Swapping residues in a nanobody against a DUF2087 domain-containing protein

The surface this nanobody covered on its target, a DUF2087 domain-containing protein from Eubacteriales, ran from the end of a helix across short strands and neighboring loops. It mixed acidic and basic side chains with exposed hydrophobic ones.

Target sequence: MEGSPRMINIIKFVNARRQVIFIPSKNRVKLPVLQYLAAKTEPERDYTEREVTALLSGWLSGPDPDVARRLLIDEGLLARTIDGARYWRRPFDENWSIH

Starting nanobody: DVQLVESGGGLVQAGGSLGLSCAASGTTFDGATLGWYRQAPGKQREMVATSISVSTTKYADSAKGRFTISRDNAKNTVYLQMNSLKPEDTAVYYCNYMVYITRYTRERYWGQGTQVTVSS

Structure prediction before any mutation:
């Protein structure tokens, strides 16, 4: 019997407009919420810090986009140059759903 | 200038444990990849463990289940806990710091190494 791996439902962390309203502290649910945010970036595109922060701001209602950006770096979902000039999405297996 | 200083090496009996640490100066671990590599006499340097991010790690097959990499970004220090040591773990262990200069180019920094000797 084959099925997709079970995803973590993040519905209670997003609003009706699909913006993240809260980034949980527990790793099991924190990582899927952060993966959801990272998935809003275009693959293969480099962003300036201002551009990626603005993108995140549009997908957040409450949480600080600067904090979210830092969390995405800390979790390895985004990478950046040492001088902070460019950000890009790293590959990851998505583990979130909204239902 | 980035400098890495390993410590904690020494002589240990097979089956024993040893903890290594690597302190960095002149940089920050934010957004950096940290790693432990080793080189035994007559062999090429090989990856042992990598901390790609705070929560994402990768291990060589020879280290899985026995070694644990961890980092403390506030102290600019990366650690390698080695358990169930075997004589074949005998090597000079090196700390590695890697950052992106561009999306496609990387720069790596190495410490001077610390000797680990596992006796039977």
């Amino acid at each position: 019997m084959e099925g997709s791996p079970r995803m973590i439902n993040i519905i209670k962390f997003v609003n009706a407009r699909r913006q993240v309203i809260f980034i949980p502290s527990k790793n099991r649910v924190k990582l899927p919420v952060l993966q959801y945010l990272a998935a809003k970036t275009e693959p293969e595109r480099d962003y300036t810090e201002r551009e990626v922060t603005a993108l995140l701001s549009g997908w957040l209602s409450g949480p600080d986009p600067d904090v979210a950006r830092r969390l995405l770096i800390d979790e390895g979902l985004l990478a950046r140059t040492i001088d902070g000039a460019r950000y890009w999405r790293r590959p990851f297996d998505e583990n979130w759903s909204i239902h | 200038d980035v400098q890495l200083v390993e410590s904690g090496g020494g002589l240990v009996q097979a089956g024993g444990s040893l903890g290594l640490s690597c302190a960095a100066s002149g940089t920050t671990f934010d957004g950096a990849t940290l790693g432990w590599y080793r080189q035994a006499p007559g062999k090429q340097r090989e990856m042992v463990a990598t901390s790609i991010s705070v929560s994402t790690t990768k291990y060589a097959d020879s280290a899985k289940g026995r070694f644990t990499i961890s980092r403390d970004n506030a102290k600019n220090t990366v650690y390698l806990q080695m358990n169930s040591l075997k004589p074949e773990d005998t090597a000079v262990y090196y700390c590695n710091y890697m950052v992106y200069i561009t999306r496609y180019t990387r720069e790596r920094y190495w410490g001077q190494g610390t000797q680990v000797t596992v006796s039977s």

All structures here were predicted, and every outcome was calculated from them rather than measured. Numbering is sequential along each chain and follows no antibody scheme. Each variant was built on the best design so far, called the reference, and compared with it. Swaps always refer to the binder.

1. T102S removed a methyl group from a CDR3 threonine that only grazed target T81 and W88. The variant ranked about level with the reference and was not kept. Serine made the same marginal contacts, so the methyl probably contributed little.

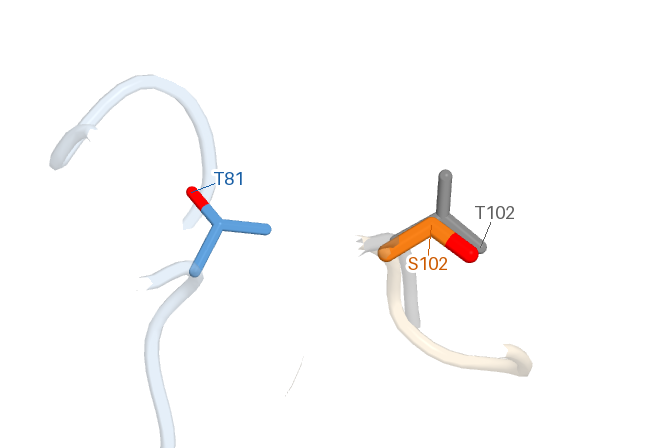
T102S beside target T81, with the old side chain in gray, the new one in orange and target residues in blue. Only one of the repeated predictions is pictured each time, with dashes for its possible hydrogen bonds; a bond that most other predictions lack is treated as absent in the text.

2. L34V shortened a CDR1 residue that had no steady contact with the target. The prediction was essentially unchanged, and the reference stayed. Valine did not reach the target either, although binder V54 picked up a contact with target E75.

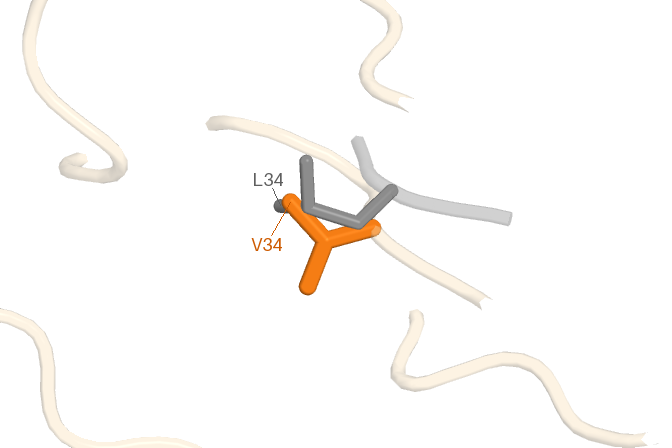
L34V, with no target residue near enough to be drawn.

3. R103F replaced a CDR3 arginine that formed salt bridges with target E44 and D46 and lay against E44 and W88. It came out far behind in the prediction. Phenylalanine rested against E44, D46 and W88 but could not pair with the acids, which suggested that filling the space was not enough.

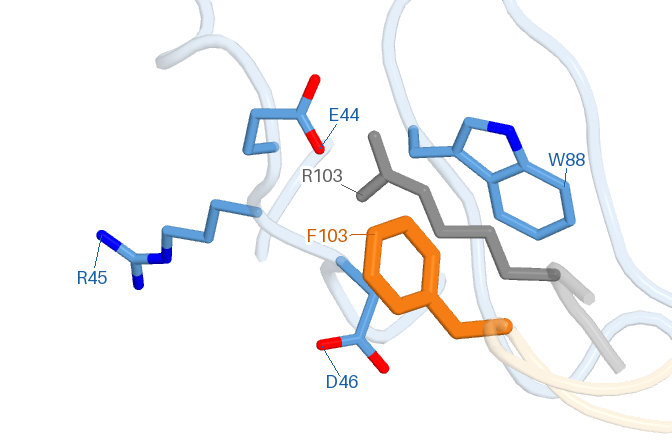
R103F among target E44, R45, D46 and W88.

4. R103I put a branched aliphatic residue in place of the same arginine, the partner of target E44, D46 and W88. The calculation disfavored it. Isoleucine touched D46 and W88, and the missing salt bridges were again the likely cost.

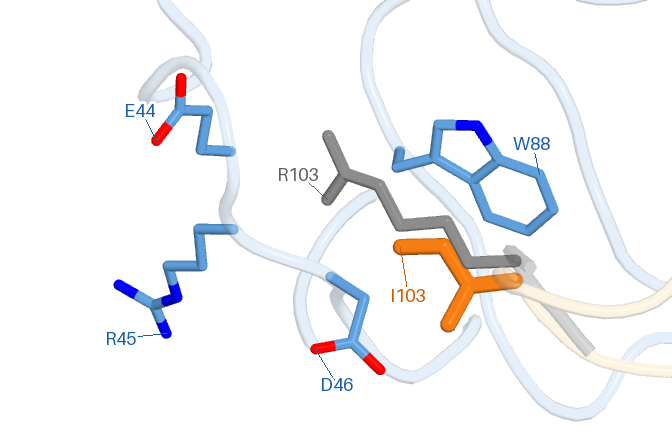
R103I with target E44, R45, D46 and W88.

5. S53R+R103K changed that salt-bridging arginine along with a CDR2 serine that sat against target E75 and hydrogen-bonded to its backbone. The pair ranked far lower. Binder R53 lay against target E75 and G76 without the hydrogen bond, while K103 kept the D46 salt bridge and W88 contact but lost E44. Either swap could have been responsible.

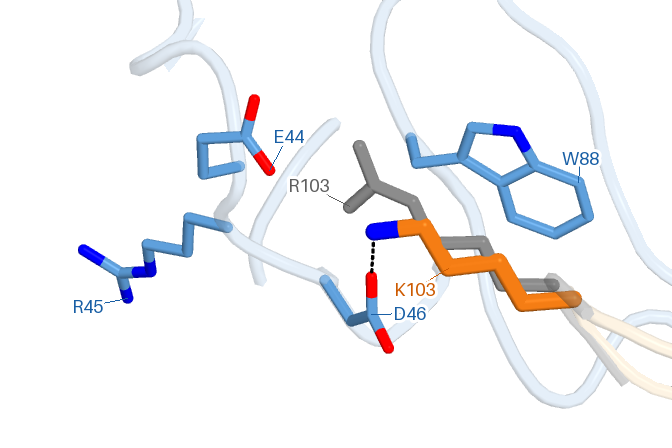
R103K near target E44, R45, D46 and W88.

6. D30Y replaced a CDR1 aspartate whose backbone hydrogen-bonded to target R80. This variant came out ahead in the prediction and became the reference. Tyrosine lay against target R70, I73 and R80, where the isoleucine and the arginines' aliphatic stems probably suited a ring better than a short carboxylate.

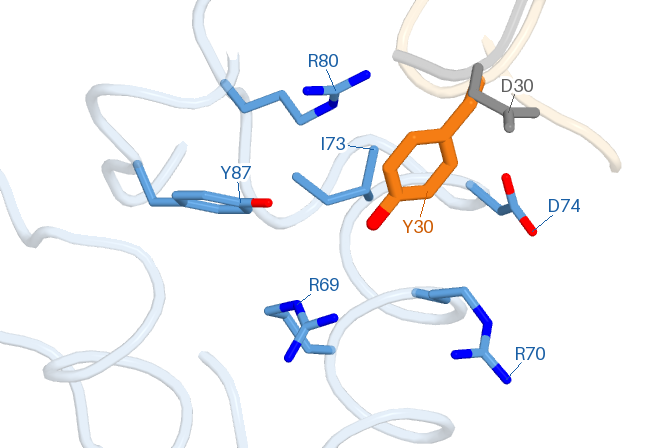
D30Y with nearby target residues, including R70, I73 and R80.

7. Y30W+R103Y enlarged the ring resting on target R70, I73 and R80, and replaced the arginine, which now paired with target D46, touched W88 and hydrogen-bonded to the P43 backbone. The predicted loss was large. Binder W30 kept the tyrosine's partners and made hydrogen bonds with target R70, D74 and R80, whereas Y103 retained only W88. That pointed to position 103, although Y30W was never tried alone.

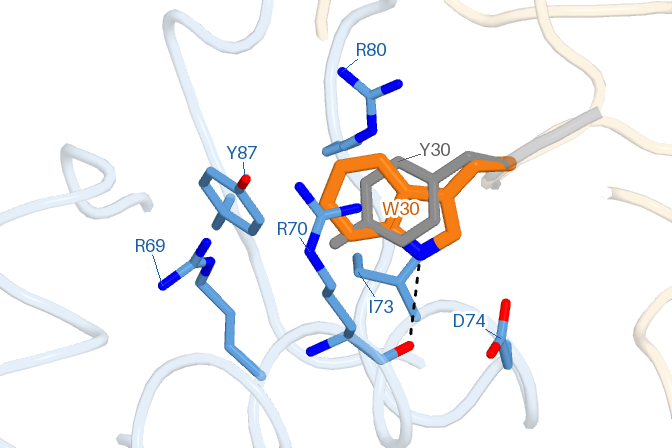
Y30W facing target R70, I73, D74 and R80.

8. G31K added a long, charged side chain at a CDR1 glycine that only brushed target I73. The calculation strongly disfavored it. Lysine scarcely reached target D74, binder V54 gained contact with E75, and binder Y100 lost a hydrogen bond it had made to target R90 in the reference. These changes hardly explained so large a loss; perhaps the loop needed glycine's small size or flexibility.

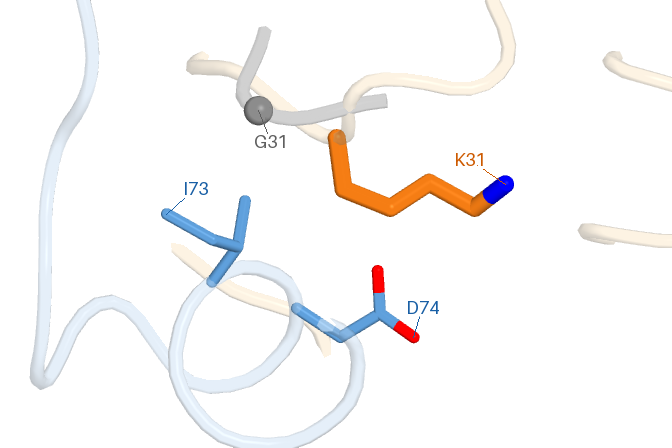
G31K next to target I73 and D74.

9. S55V+Y97G replaced a CDR2 serine hydrogen-bonded to target E75 and a CDR3 tyrosine in faint contact with target I82. The variant ranked lower. Binder V55 only skimmed E75 and G97 had no steady contact, though binder T27 now met target I82 and binder N73 hydrogen-bonded to target D74. Losing the serine hydroxyl plausibly hurt, but glycine may also have loosened CDR3.

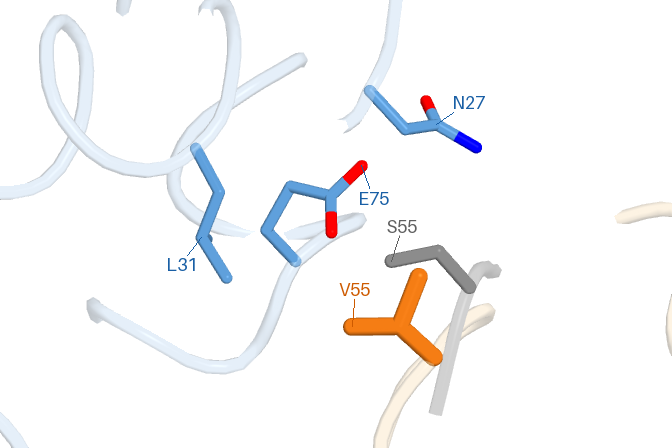
S55V near target N27, L31 and E75.

10. Y100V removed a CDR3 ring that lay against target A79 and W88 and hydrogen-bonded to R90, at a position whose backbone paired with that of target I82. The result was a predicted loss. Valine preserved the backbone bond and the W88 contact but was apparently too short to reach A79, and it had no hydroxyl for R90.

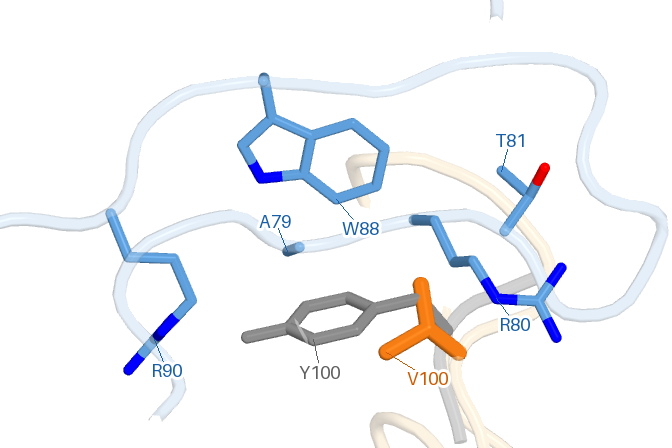
Y100V with target A79, R80, T81, W88 and R90.

11. Y30M+V54H changed the tyrosine on target R70, I73 and R80, plus a CDR2 valine that rested on target D74 and shared a backbone hydrogen bond with it. It came out behind in the prediction. Both new residues made only glancing contacts, the D74 backbone bond disappeared, and binder Y100 lost its bond to target R90. Both loops seemed less well seated, so neither swap could be singled out.

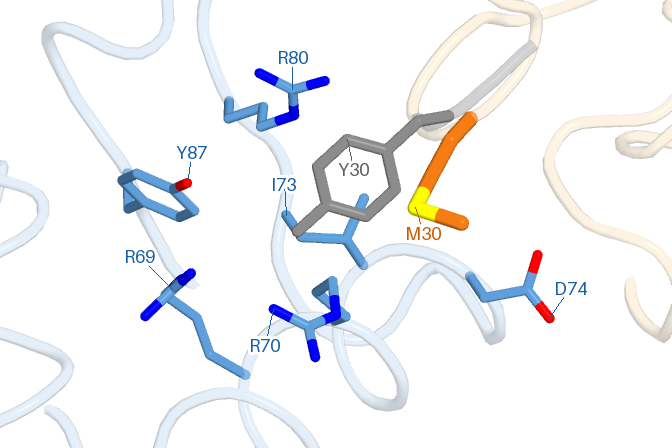
Y30M beside target R70, I73, D74 and R80.

12. L34V+Y97D combined a swap at the leucine that lacked steady target contact with one at the tyrosine that grazed target I82. The calculation favored the pair, and both were carried forward. Neither new residue touched the target steadily, and binder Y100 lost its bond to target R90, so the contacts did not explain the gain. L34V alone had made no clear difference in the starting design, which hinted at Y97D or the combination.

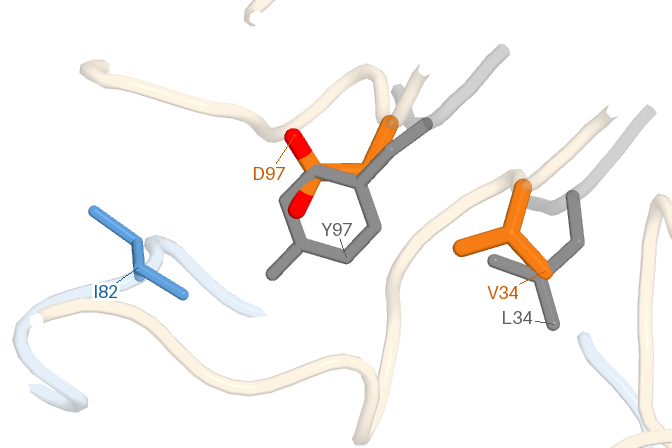
Y97D and L34V, shown with target I82.

13. S53A removed the hydroxyl from a serine that by now rested against target E75 without a hydrogen bond. It ranked higher and became the reference. Alanine kept that contact, while binder S55 gained a hydrogen bond to target N27 and another, through its backbone, to E75. The smaller residue may have let CDR2 settle more snugly.

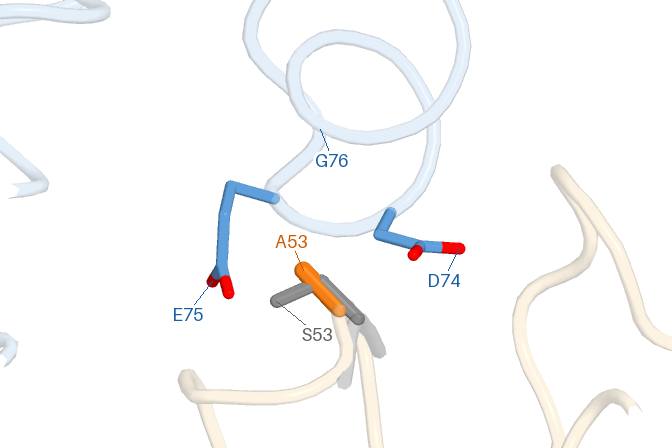
S53A against target D74, E75 and G76.

14. R103L put leucine where arginine paired with target D46 and leaned on W88. It fell far behind in the prediction. The complex could not be modelled reliably, so no new contacts could be read, but the loss fitted a need for arginine beside that acidic loop.

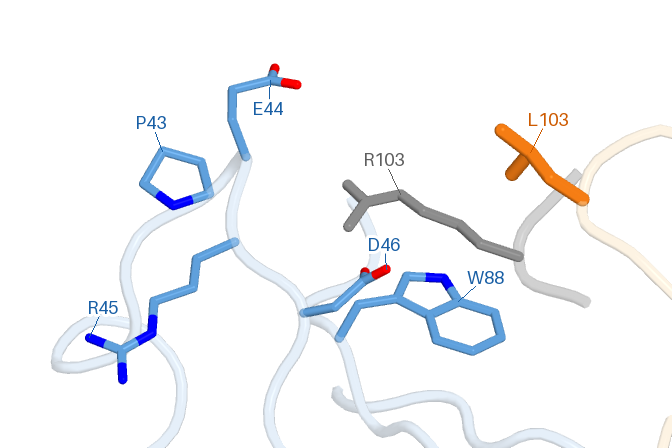
R103L laid onto the reference's pose, near target P43, E44, R45, D46 and W88.

15. S55E+R103Y replaced the serine bonded to target N27 and E75 together with the arginine at target D46 and W88. This variant ranked far lower, and its placement on the target was uncertain. Glutamate might have repelled E75, and tyrosine could not supply a salt bridge, but the effects could not be separated.

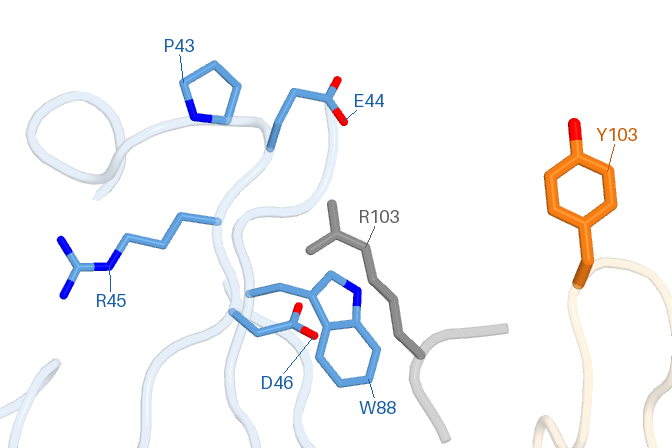
R103Y superimposed on the reference's pose, with target P43, E44, R45, D46 and W88.

16. S55T added a methyl group to the serine that hydrogen-bonded to target N27 and E75. A predicted loss followed. Threonine touched E75 and still hydrogen-bonded to it, but the N27 bond and the backbone bond to E75 were gone. Branching probably disturbed a closely fitted arrangement.

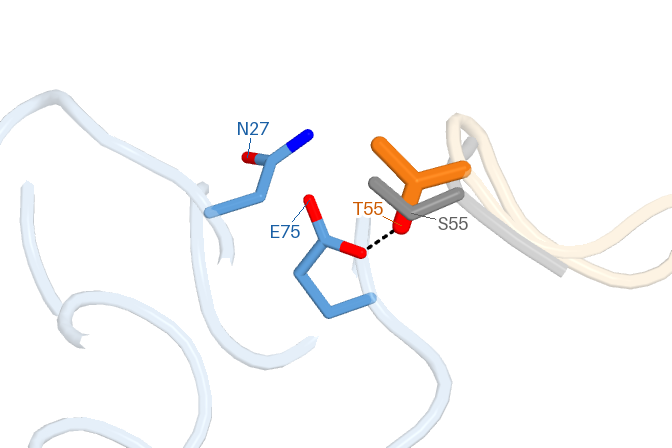
S55T beside target N27 and E75.

17. V54Y placed a large ring at the valine that lay against target D74 and paired with its backbone. The calculation disfavored the swap. Tyrosine preserved those contacts, but neighboring binder S55 lost its backbone bond to target E75, possibly because the extra bulk shifted CDR2.

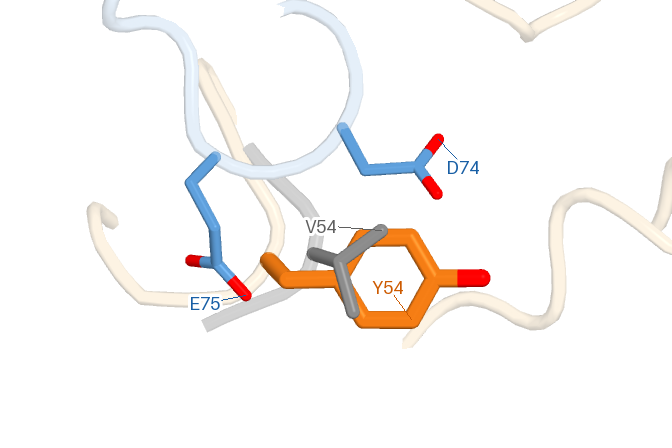
V54Y next to target D74 and E75.

The best design overall was variant 13, which carried D30Y+L34V+S53A+Y97D. It ranked far higher than the starting nanobody, and its interface was predicted with confidence.

Final sequence: DVQLVESGGGLVQAGGSLGLSCAASGTTFYGATVGWYRQAPGKQREMVATSIAVSTTKYADSAKGRFTISRDNAKNTVYLQMNSLKPEDTAVYYCNDMVYITRYTRERYWGQGTQVTVSS

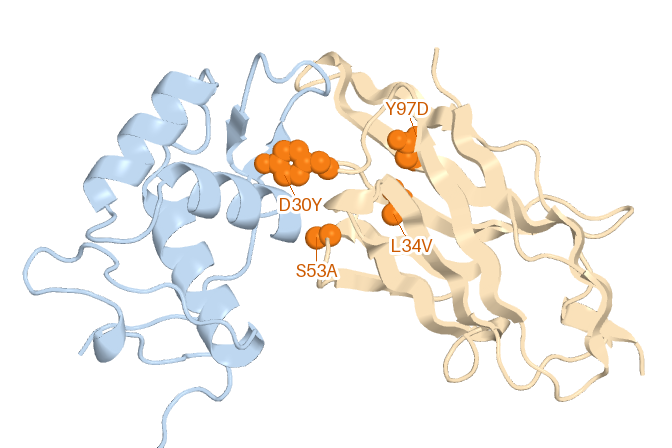
The whole final complex, with the target in pale blue, the binder in pale orange and the side chains that differ from the start as orange spheres.

Against this target, the predictions favored an interface shared among all the CDRs. In CDR3 they preferred arginine at 103, pairing with target D46 and lying against W88; every variant that replaced it ranked lower. Tyrosine at 100 covered target A79 and W88 while its backbone bonded to I82, which binder V99 also touched. The bond from Y100 to target R90 appeared dispensable. In CDR1 they favored tyrosine at 30, against target R70, I73 and R80, and glycine over lysine at 31.

In CDR2 the calculation preferred compact residues, A53, V54 and S55, which supported hydrogen bonding to target N27, D74 and E75, with binder framework N73 also bonding to D74. Binder V34 and D97 were favored together, for reasons the contacts left open. On these predictions, the things to avoid were an uncharged residue at 103, loss of the rings at 30 and 100, and added bulk at 31 or across 53 to 55.